Target, a siderophore-interacting protein from the *Pseudomonas syringae* group: TCGTWTWAVRDMFDSYLLIGDETAIPAIARRLEALPANRAALVVVEVANPQEQQVFFSAAQVDVIWIVRGEQNLLDVTRRLEMPEGKLYAWVATESALSRKLRRVLLDEFGLEEEFVKAAGYWKLDSTEE
Starting binder, a nanobody: EVQLVESGGGLVQPGGSLRLSCAASGSIDEDEAAAWYRQAPGKGRELVAGINDDEKMRYADSVKGRFTISRDNAKNTLYLQMNSLRPEDTAVYYCAFYEEDGGVRTNNRYWGQGTLVTVSS

In silico complex, binder last:
């Protein structure tokens, strides 16, 4: 499994954006479970099979958007997101080409700082490895 | 409207056991997700254990191997078996049941009033 947040990421931010596919569900679940109350998370998960949908347990306020592959496009949905308020950290776990595109959207269209986005090899705050 | 009532809390010595119950009333679908949370004095609320409608269980690292979540769908009751209790388990324990909206899973939930567990050395 992918582990969870470093204490710095958990403590520094007000809100979190987690984007992934069905293979990322265990890592997403662990990260949400580690969040304290008075935090907010927006989760976007693309799955091939709607039966993968589940409740994510967290003390934090969590909103989840489930995308069925072929019915909606993850990149398009991401472009239209209403981001949670406050200091935001983004975590992206999809295949590498898509992760790069998602990262560009977050940086260029939403104005997130590079240090606050983890995607396919662009990690700075949440890991010592990429 | 859903109402949740926790019970089974109390004073117990380290190493002891308690079984918490959460009785749900109102319109609750069988196999909806449910969870136990706790709030220790001076701390924020945290997840203890959760169970999804497919009966997949999740546990906080601090309670793995000691606590077991379960439910009895016929009675709309959620349970938490707490073994090998430690002083750091002292907290108010809250149950939560999650709702679905239009067939889409949400993370909206109903909370109980809490039941106090005190583990005293």
């Amino acid at each position: 499994t992918c582990g969870t947040w470093t204490w710095a990421v958990r403590d520094m931010f007000d809100s979190y954006l987690l984007i992934g596919d069905e293979t990322a569900i265990p890592a997403i679940a662990r990260r949400l479970e580690a969040l304290p109350a008075n935090r907010a998370a927006l989760v976007v998960v693309e799955v091939a099979n709607p039966q993968e949908q589940q409740v994510f347990f967290s003390a934090a306020q969590v909103d989840v958007i489930w995308i069925v592959r072929g019915e909606q496009n993850l990149l398009d949905v991401t472009r239209r997101l209403e981001m949670p308020e406050g200091k935001l950290y983004a975590w992206v776990a999809t295949e590498s080409a898509l992760s790069r595109k998602l990262r560009r959207v977050l940086l260029d269209e939403f104005g997130l700082e590079e240090e606050f986005v983890k995607a396919a090899g662009y990690w700075k705050l949440d890991s010592t490895e990429e | 409207e859903v109402q949740l009532v926790e019970s089974g809390g109390g004073l117990v010595q380290p190493g002891g056991s308690l079984r918490l119950s959460c009785a749900a009333s109102g319109s609750i679908d069988e196999d909806e997700a449910a969870a136990w949370y706790r709030q220790a004095p001076g701390k924020g609320r945290e997840l203890v254990a959760g169970i999804n409608d497919d009966e997949k269980m999740r546990y906080a690292d601090s309670v793995k191997g000691r606590f077991t979540i379960s439910r009895d769908n016929a009675k709309n009751t959620l349970y938490l078996q707490m073994n090998s209790l430690r002083p750091e388990d002292t907290a108010v324990y809250y149950c939560a049941f999650y709702e679905e909206d239009g067939g889409v899973r949400t993370n909206n939930r109903y909370w109980g009033q809490g039941t106090l567990v005190t583990v005293s050395s």

Proteins of this family help bacteria recover iron from siderophores. The sequence shown may be one domain of the whole protein. Residues are numbered sequentially along each chain, not by an antibody scheme.

The site centers on a target loop running from Q53 to A60, flanked by E33 on a helix, A37 on another loop, and strand residues Q61 to V64 and W66. V55 and F57 give the loop a greasy surface, and its exposed backbone offers hydrogen-bonding groups.

In the starting design, binder residues A33 and A35 (CDR1), N52 (CDR2) and Y98 (CDR3) all pack against F57, and all but A35 also reach V55. The N52 side chain hydrogen-bonds to the backbone of V55. R58 (CDR2) forms a salt bridge with E33 and, like framework residue L47, packs on E33 and F57. Framework residue Y37 and CDR3 residues N107 and R109 hydrogen-bond through their side chains to the loop's backbone, while R105 packs on Q53 and Q54.

Both the complexes and the binding outcomes below are computed by models, not measured. Each round is compared with the best design so far, which at first is the starting design.

## Round 1: N52→Y + Y98→V

This double swap is far inferior by the score, so the starting design stays in place. Before it, N52 and Y98 both pack on the target's V55 and F57. Afterward the model finds no dependable placement for the binder, so no new contacts can be read. Valine offers less surface than tyrosine against F57, which may matter, but the pair cannot be separated here.

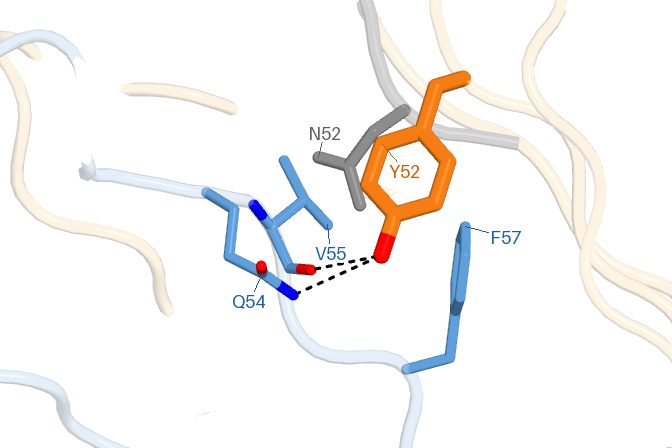
N52→Y near target residues Q54, V55 and F57, with the old side chain gray, the new one orange and the target blue. Throughout, dashed lines are the polar contacts of just the one model drawn; only those that persist from model to model count as bonds in the text.

## Round 2: R109→N

The single swap at R109, in CDR3, is expected to hurt binding, and the design is not carried forward. The arginine side chain hydrogen-bonds to the backbone of the target's S58 and A60. Asparagine makes no steady contact with the target, probably because its side chain is too short to reach the same groups.

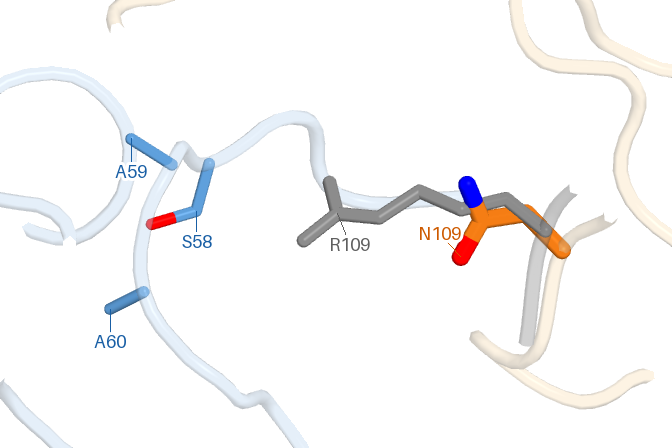
R109→N beside target residues S58, A59 and A60.

## Round 3: Y98→E

With Y98→E, predicted binding is much weaker, and the starting design remains the best so far. Y98 lays an aromatic side chain on the target's V55 and F57. Glutamate would put a negative charge against that greasy pair, a likely mismatch, and the model no longer places the binder with any confidence.

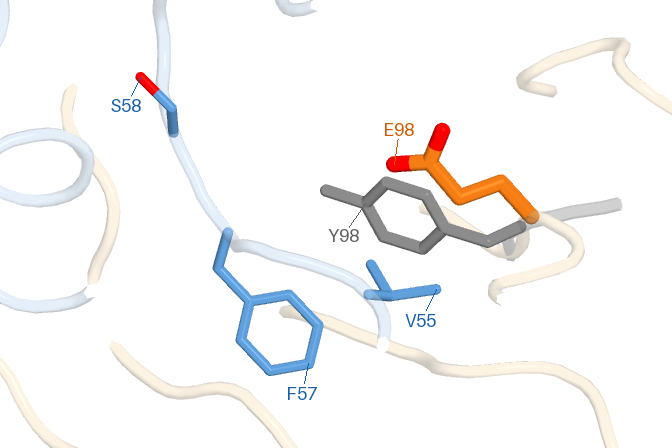
Y98→E laid onto the earlier design's pose, with target residues V55, F57 and S58.

## Round 4: R58→F

R58→F, in CDR2, is inferior by the score and is set aside. Phenylalanine still packs on the target's E33 and F57, but the salt bridge with E33 is gone. Nearby, L47 shifts from E33 toward S58, and N52 loses its hydrogen bond and its packing at V55. The lost charge pairing may contribute, though the contacts do not show how much each change matters.

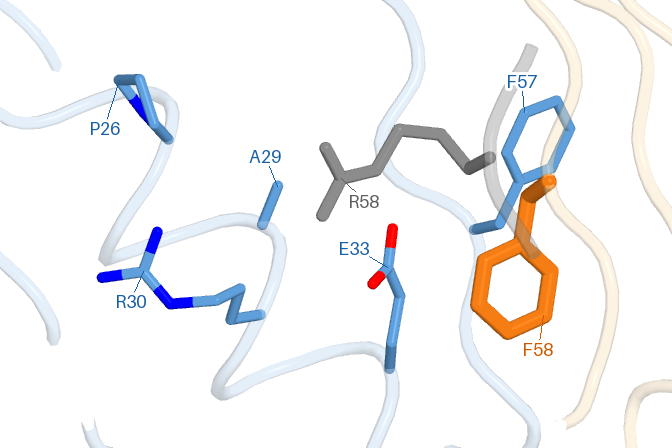
R58→F near target residues P26, A29, R30, E33 and F57.

## Round 5: A33→T + I51→V

Together, these swaps in CDR1 and CDR2 are expected to hurt binding badly, and the starting design is kept. A33 packs on the target's V55 and F57, while I51 only grazes F57. The new complex has no reliable pose. Threonine is larger and more polar than alanine, which may suit this close contact poorly, but I51→V could also play a part.

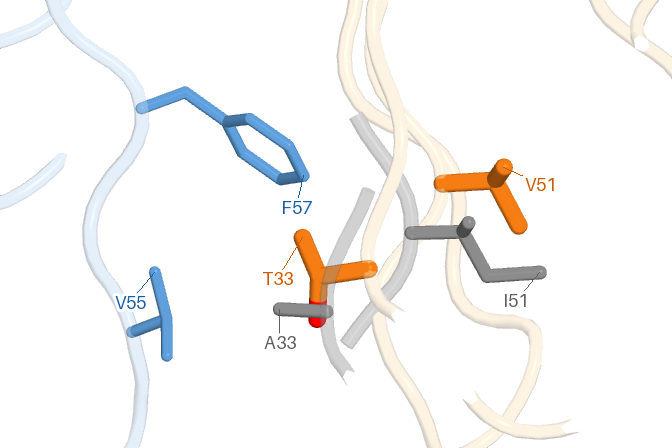
A33→T and I51→V near target residues V55 and F57.

## Round 6: N52→Y

On its own, N52→Y is superior by the score and becomes the best design so far. Y52 keeps the hydrogen bond to the backbone of the target's V55 and the packing on V55 and F57, and adds a hydrogen bond to Q54. A tyrosine plausibly suits this spot because it combines an aromatic face for the greasy residues with a polar hydroxyl. The result also suggests that Y98→V was the damaging half of round 1.

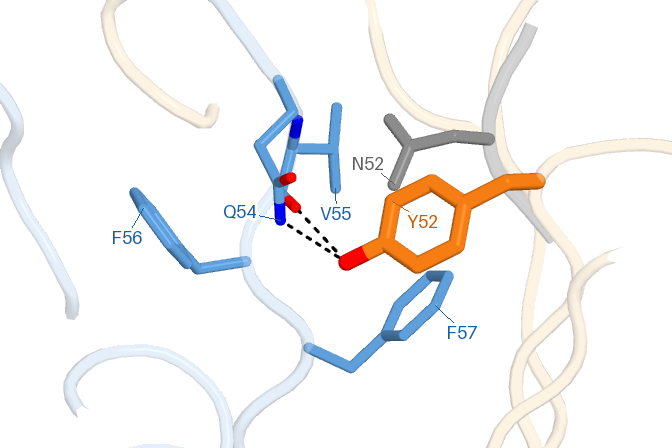
N52→Y near target residues Q54, V55, F56 and F57.

## Round 7: Y98→V + R109→N

Built on the Y52 design, this CDR3 pair gives much weaker predicted binding and is dropped. The swaps remove the tyrosine that packs on the target's V55 and F57 and the arginine that hydrogen-bonds to the backbone of S58 and A60. No trustworthy pose remains. Losing aromatic surface and a long polar side chain together is a reasonable explanation, with the shares unknown.

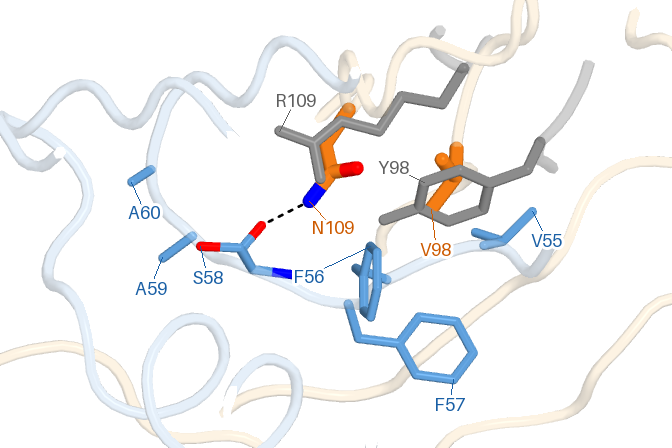
Y98→V and R109→N near target residues V55, F56, F57, S58, A59 and A60.

## Round 8: R109→N

Tried alone on the Y52 design, R109→N is far inferior by the score, and Y52 with R109 stays the best so far. As in round 2, the hydrogen bonds to the backbone of the target's S58 and A60 vanish and N109 finds no steady partner. Neighboring N107 also stops packing on V62. The shorter side chain again seems unable to replace arginine.

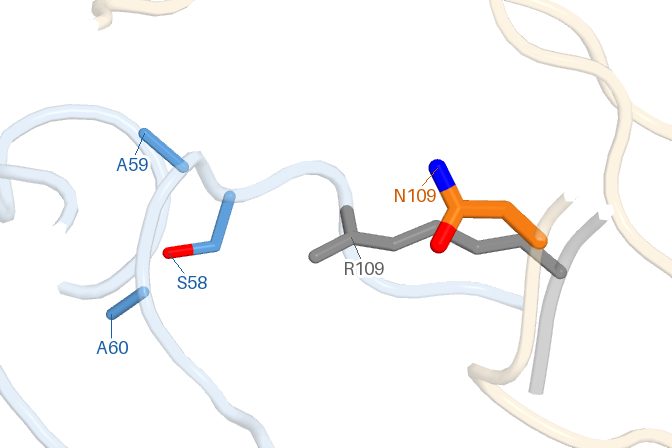
R109→N on the Y52 design, beside target residues S58, A59 and A60.

## Round 9: A33→G + A34→P

This pair of neighboring CDR1 swaps is expected to hurt binding severely, so it is not kept. A33 packs on the target's V55 and F57, and A34 has only a marginal contact with F57. The model loses confidence in the placement. Glycine removes a small greasy contact and proline restricts the backbone, and either could be responsible.

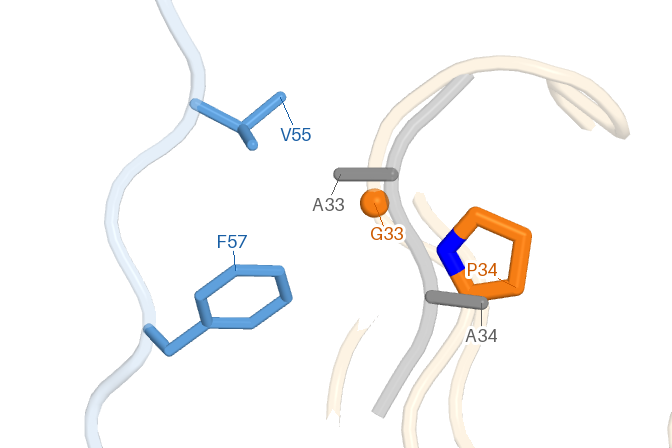
A33→G and A34→P near target residues V55 and F57.

## Round 10: Y98→E + R109→N

Predicted binding is far weaker with this CDR3 pair, and the best design so far is unchanged. Y98 gives up its packing on the target's V55 and F57, and R109 its hydrogen bonds to the backbone of S58 and A60. No firm pose emerges. Each swap was also harmful alone, so the joint result is consistent with both losses.

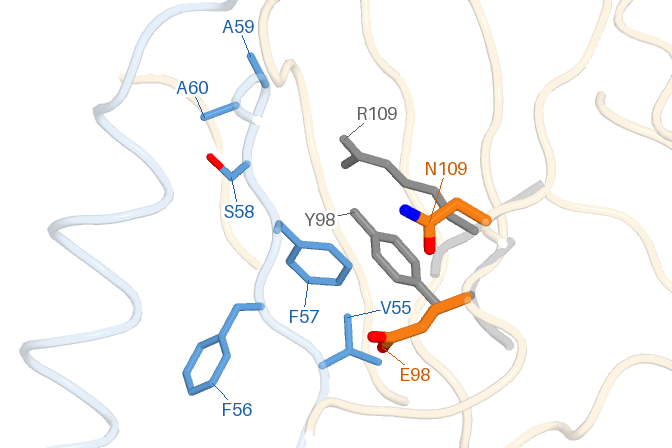
Y98→E and R109→N laid onto the earlier design's pose, with target residues V55, F56, F57, S58, A59 and A60.

## Round 11: Y98→N + N107→W

These two CDR3 swaps are far inferior by the score and go no further. Y98 covers the target's V55 and F57. In the Y52 design, N107 hydrogen-bonds to the backbone of F56 and packs on F56, V62 and V64. The variant has no pose to rely on. Asparagine is a small polar stand-in for tyrosine and tryptophan a bulky one for asparagine, so both exchanges are suspect.

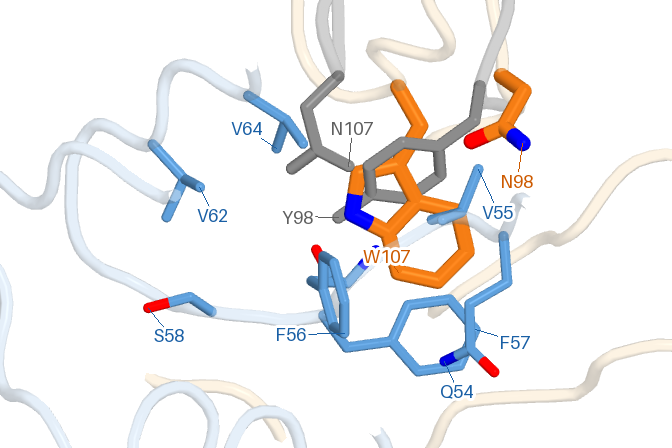
Y98→N and N107→W laid onto the earlier design's pose, with target residues Q54, V55, F56, F57, S58, V62 and V64.

## Round 12: A33→G + Y98→E

Swapping A33 and Y98 together is expected to do heavy damage, and the Y52 design holds its place. Both original residues pack on the target's V55 and F57, and the model cannot settle on a pose without them. The charge at position 98 is a likely cause, since Y98→E failed alone; what A33→G adds is unclear.

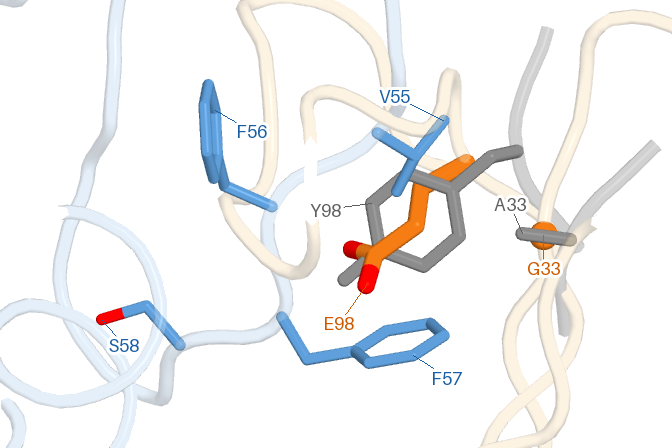
A33→G and Y98→E laid onto the earlier design's pose, with target residues V55, F56, F57 and S58.

## Round 13: G50→K + K56→I

With this CDR2 pair, predicted binding drops sharply and the design is discarded. The original contacts are slight: G50 brushes the target's F57 and K56 brushes Q54. Even so, the binder's placement becomes unreliable. A long, charged lysine in place of glycine may crowd the area by F57, though K56→I cannot be ruled out.

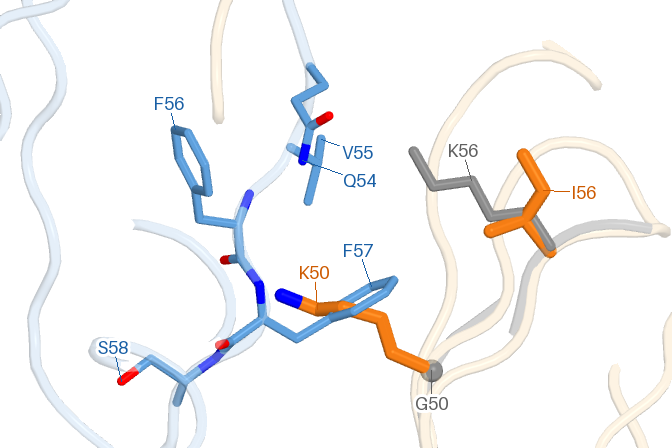
G50→K and K56→I laid onto the earlier design's pose, with target residues Q54, V55, F56, F57 and S58.

## Round 14: A34→S

A34→S, in CDR1, leaves the score essentially level, so the best design so far is retained. Serine, like alanine, makes only a fleeting contact with the target's F57. The backbone of R105 gains a hydrogen bond to W66, with no clear benefit. The close match in size between the two side chains fits the flat result.

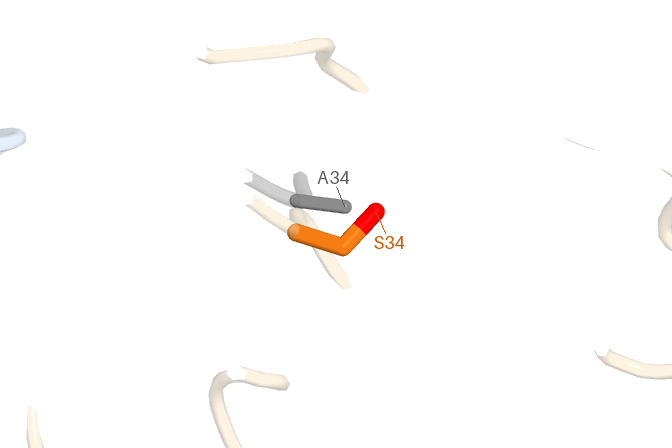
A34→S, where no target residue is close enough to be drawn.

## Round 15: I51→Y + N107→Y

This pairing of a CDR2 swap with a CDR3 swap is inferior by the score and is left behind. Y51 touches the target's F57 as lightly as I51 did. The larger change is at position 107, where tyrosine gives up the hydrogen bond to the backbone of F56 and the packing on F56, V62 and V64, and rests on Q54 and V55 instead. The bulkier side chain probably does not fit where asparagine sat.

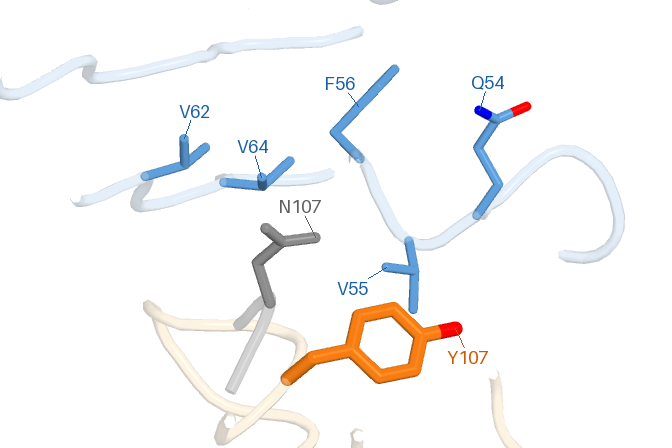
N107→Y near target residues Q54, V55, F56, V62 and V64.

## Round 16: R105→T + R109→N

The two arginine swaps in CDR3 are expected to hurt binding greatly, and neither is carried forward. R105 has only light contacts with the target's Q53, V64 and W66, and T105 merely grazes V55. N109 again lacks a steady contact, and N107 loses its hydrogen bond to the backbone of F56. The missing R109 could account for the drop, as it did alone, so the effect of R105→T stays open.

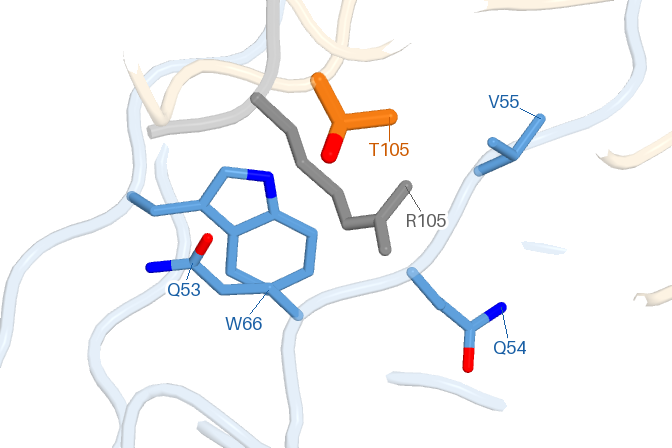
R105→T near target residues Q53, Q54, V55 and W66.

## Round 17: R58→L + N108→S

This combination of a CDR2 swap and a CDR3 swap is superior by the score and replaces the Y52 design as the best so far. L58 keeps the packing on the target's E33 and F57 but not the salt bridge, while position 108 has no steady contact before or after. Y52 loses its hydrogen bonds to Q54 and V55, and L47 its packing on E33. In return, R105 gains backbone hydrogen bonds to Q53 and W66 and a side-chain one to the backbone of Q53. These may offset the losses, but the contacts do not assign credit between the swaps.

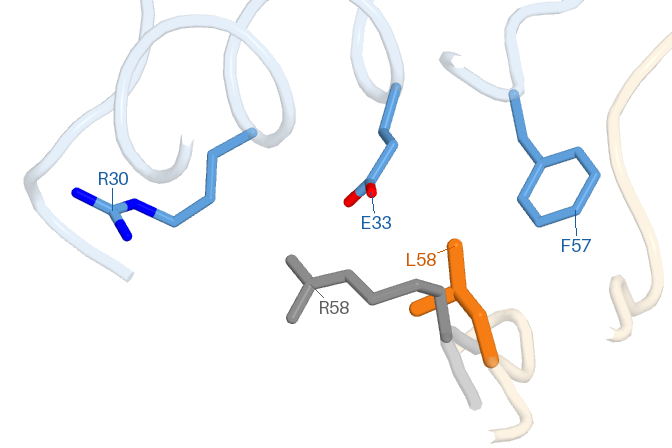
R58→L near target residues R30, E33 and F57.

## The final design

The overall best is the round 17 design, which carries N52→Y, R58→L and N108→S and is predicted to bind more strongly than the start.

Final binder: EVQLVESGGGLVQPGGSLRLSCAASGSIDEDEAAAWYRQAPGKGRELVAGIYDDEKMLYADSVKGRFTISRDNAKNTLYLQMNSLRPEDTAVYYCAFYEEDGGVRTNSRYWGQGTLVTVSS

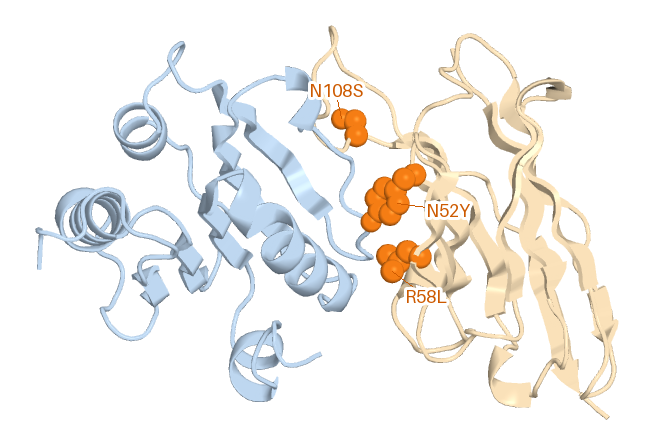
The whole final complex, with the target pale blue, the binder pale orange and the side chains that differ from the start as orange spheres.

## What this target wants from a binder

The predictions favor an aromatic, uncharged surface over the target's V55 and F57. Y98 is central: glutamate fails there alone, and valine and asparagine fail in combinations. Tyrosine at position 52 is favored over asparagine, even though its hydrogen bonds are absent from the final model. A33 is best left as a small alanine, although threonine and glycine were tried only alongside other swaps.

The loop's backbone calls for polar side chains that reach it. R109 is the clearest case, since asparagine is worse in every round that tries it, alone or paired. N107 also appears well suited, with the caution that tryptophan and tyrosine were tested only in pairs.

Position 58, facing E33 and F57, is subtler. Arginine works and phenylalanine is worse, while leucine is favored together with N108→S, so the salt bridge does not seem essential. At the edges, A34 tolerates serine, but G50→K with K56→I is a combination to avoid.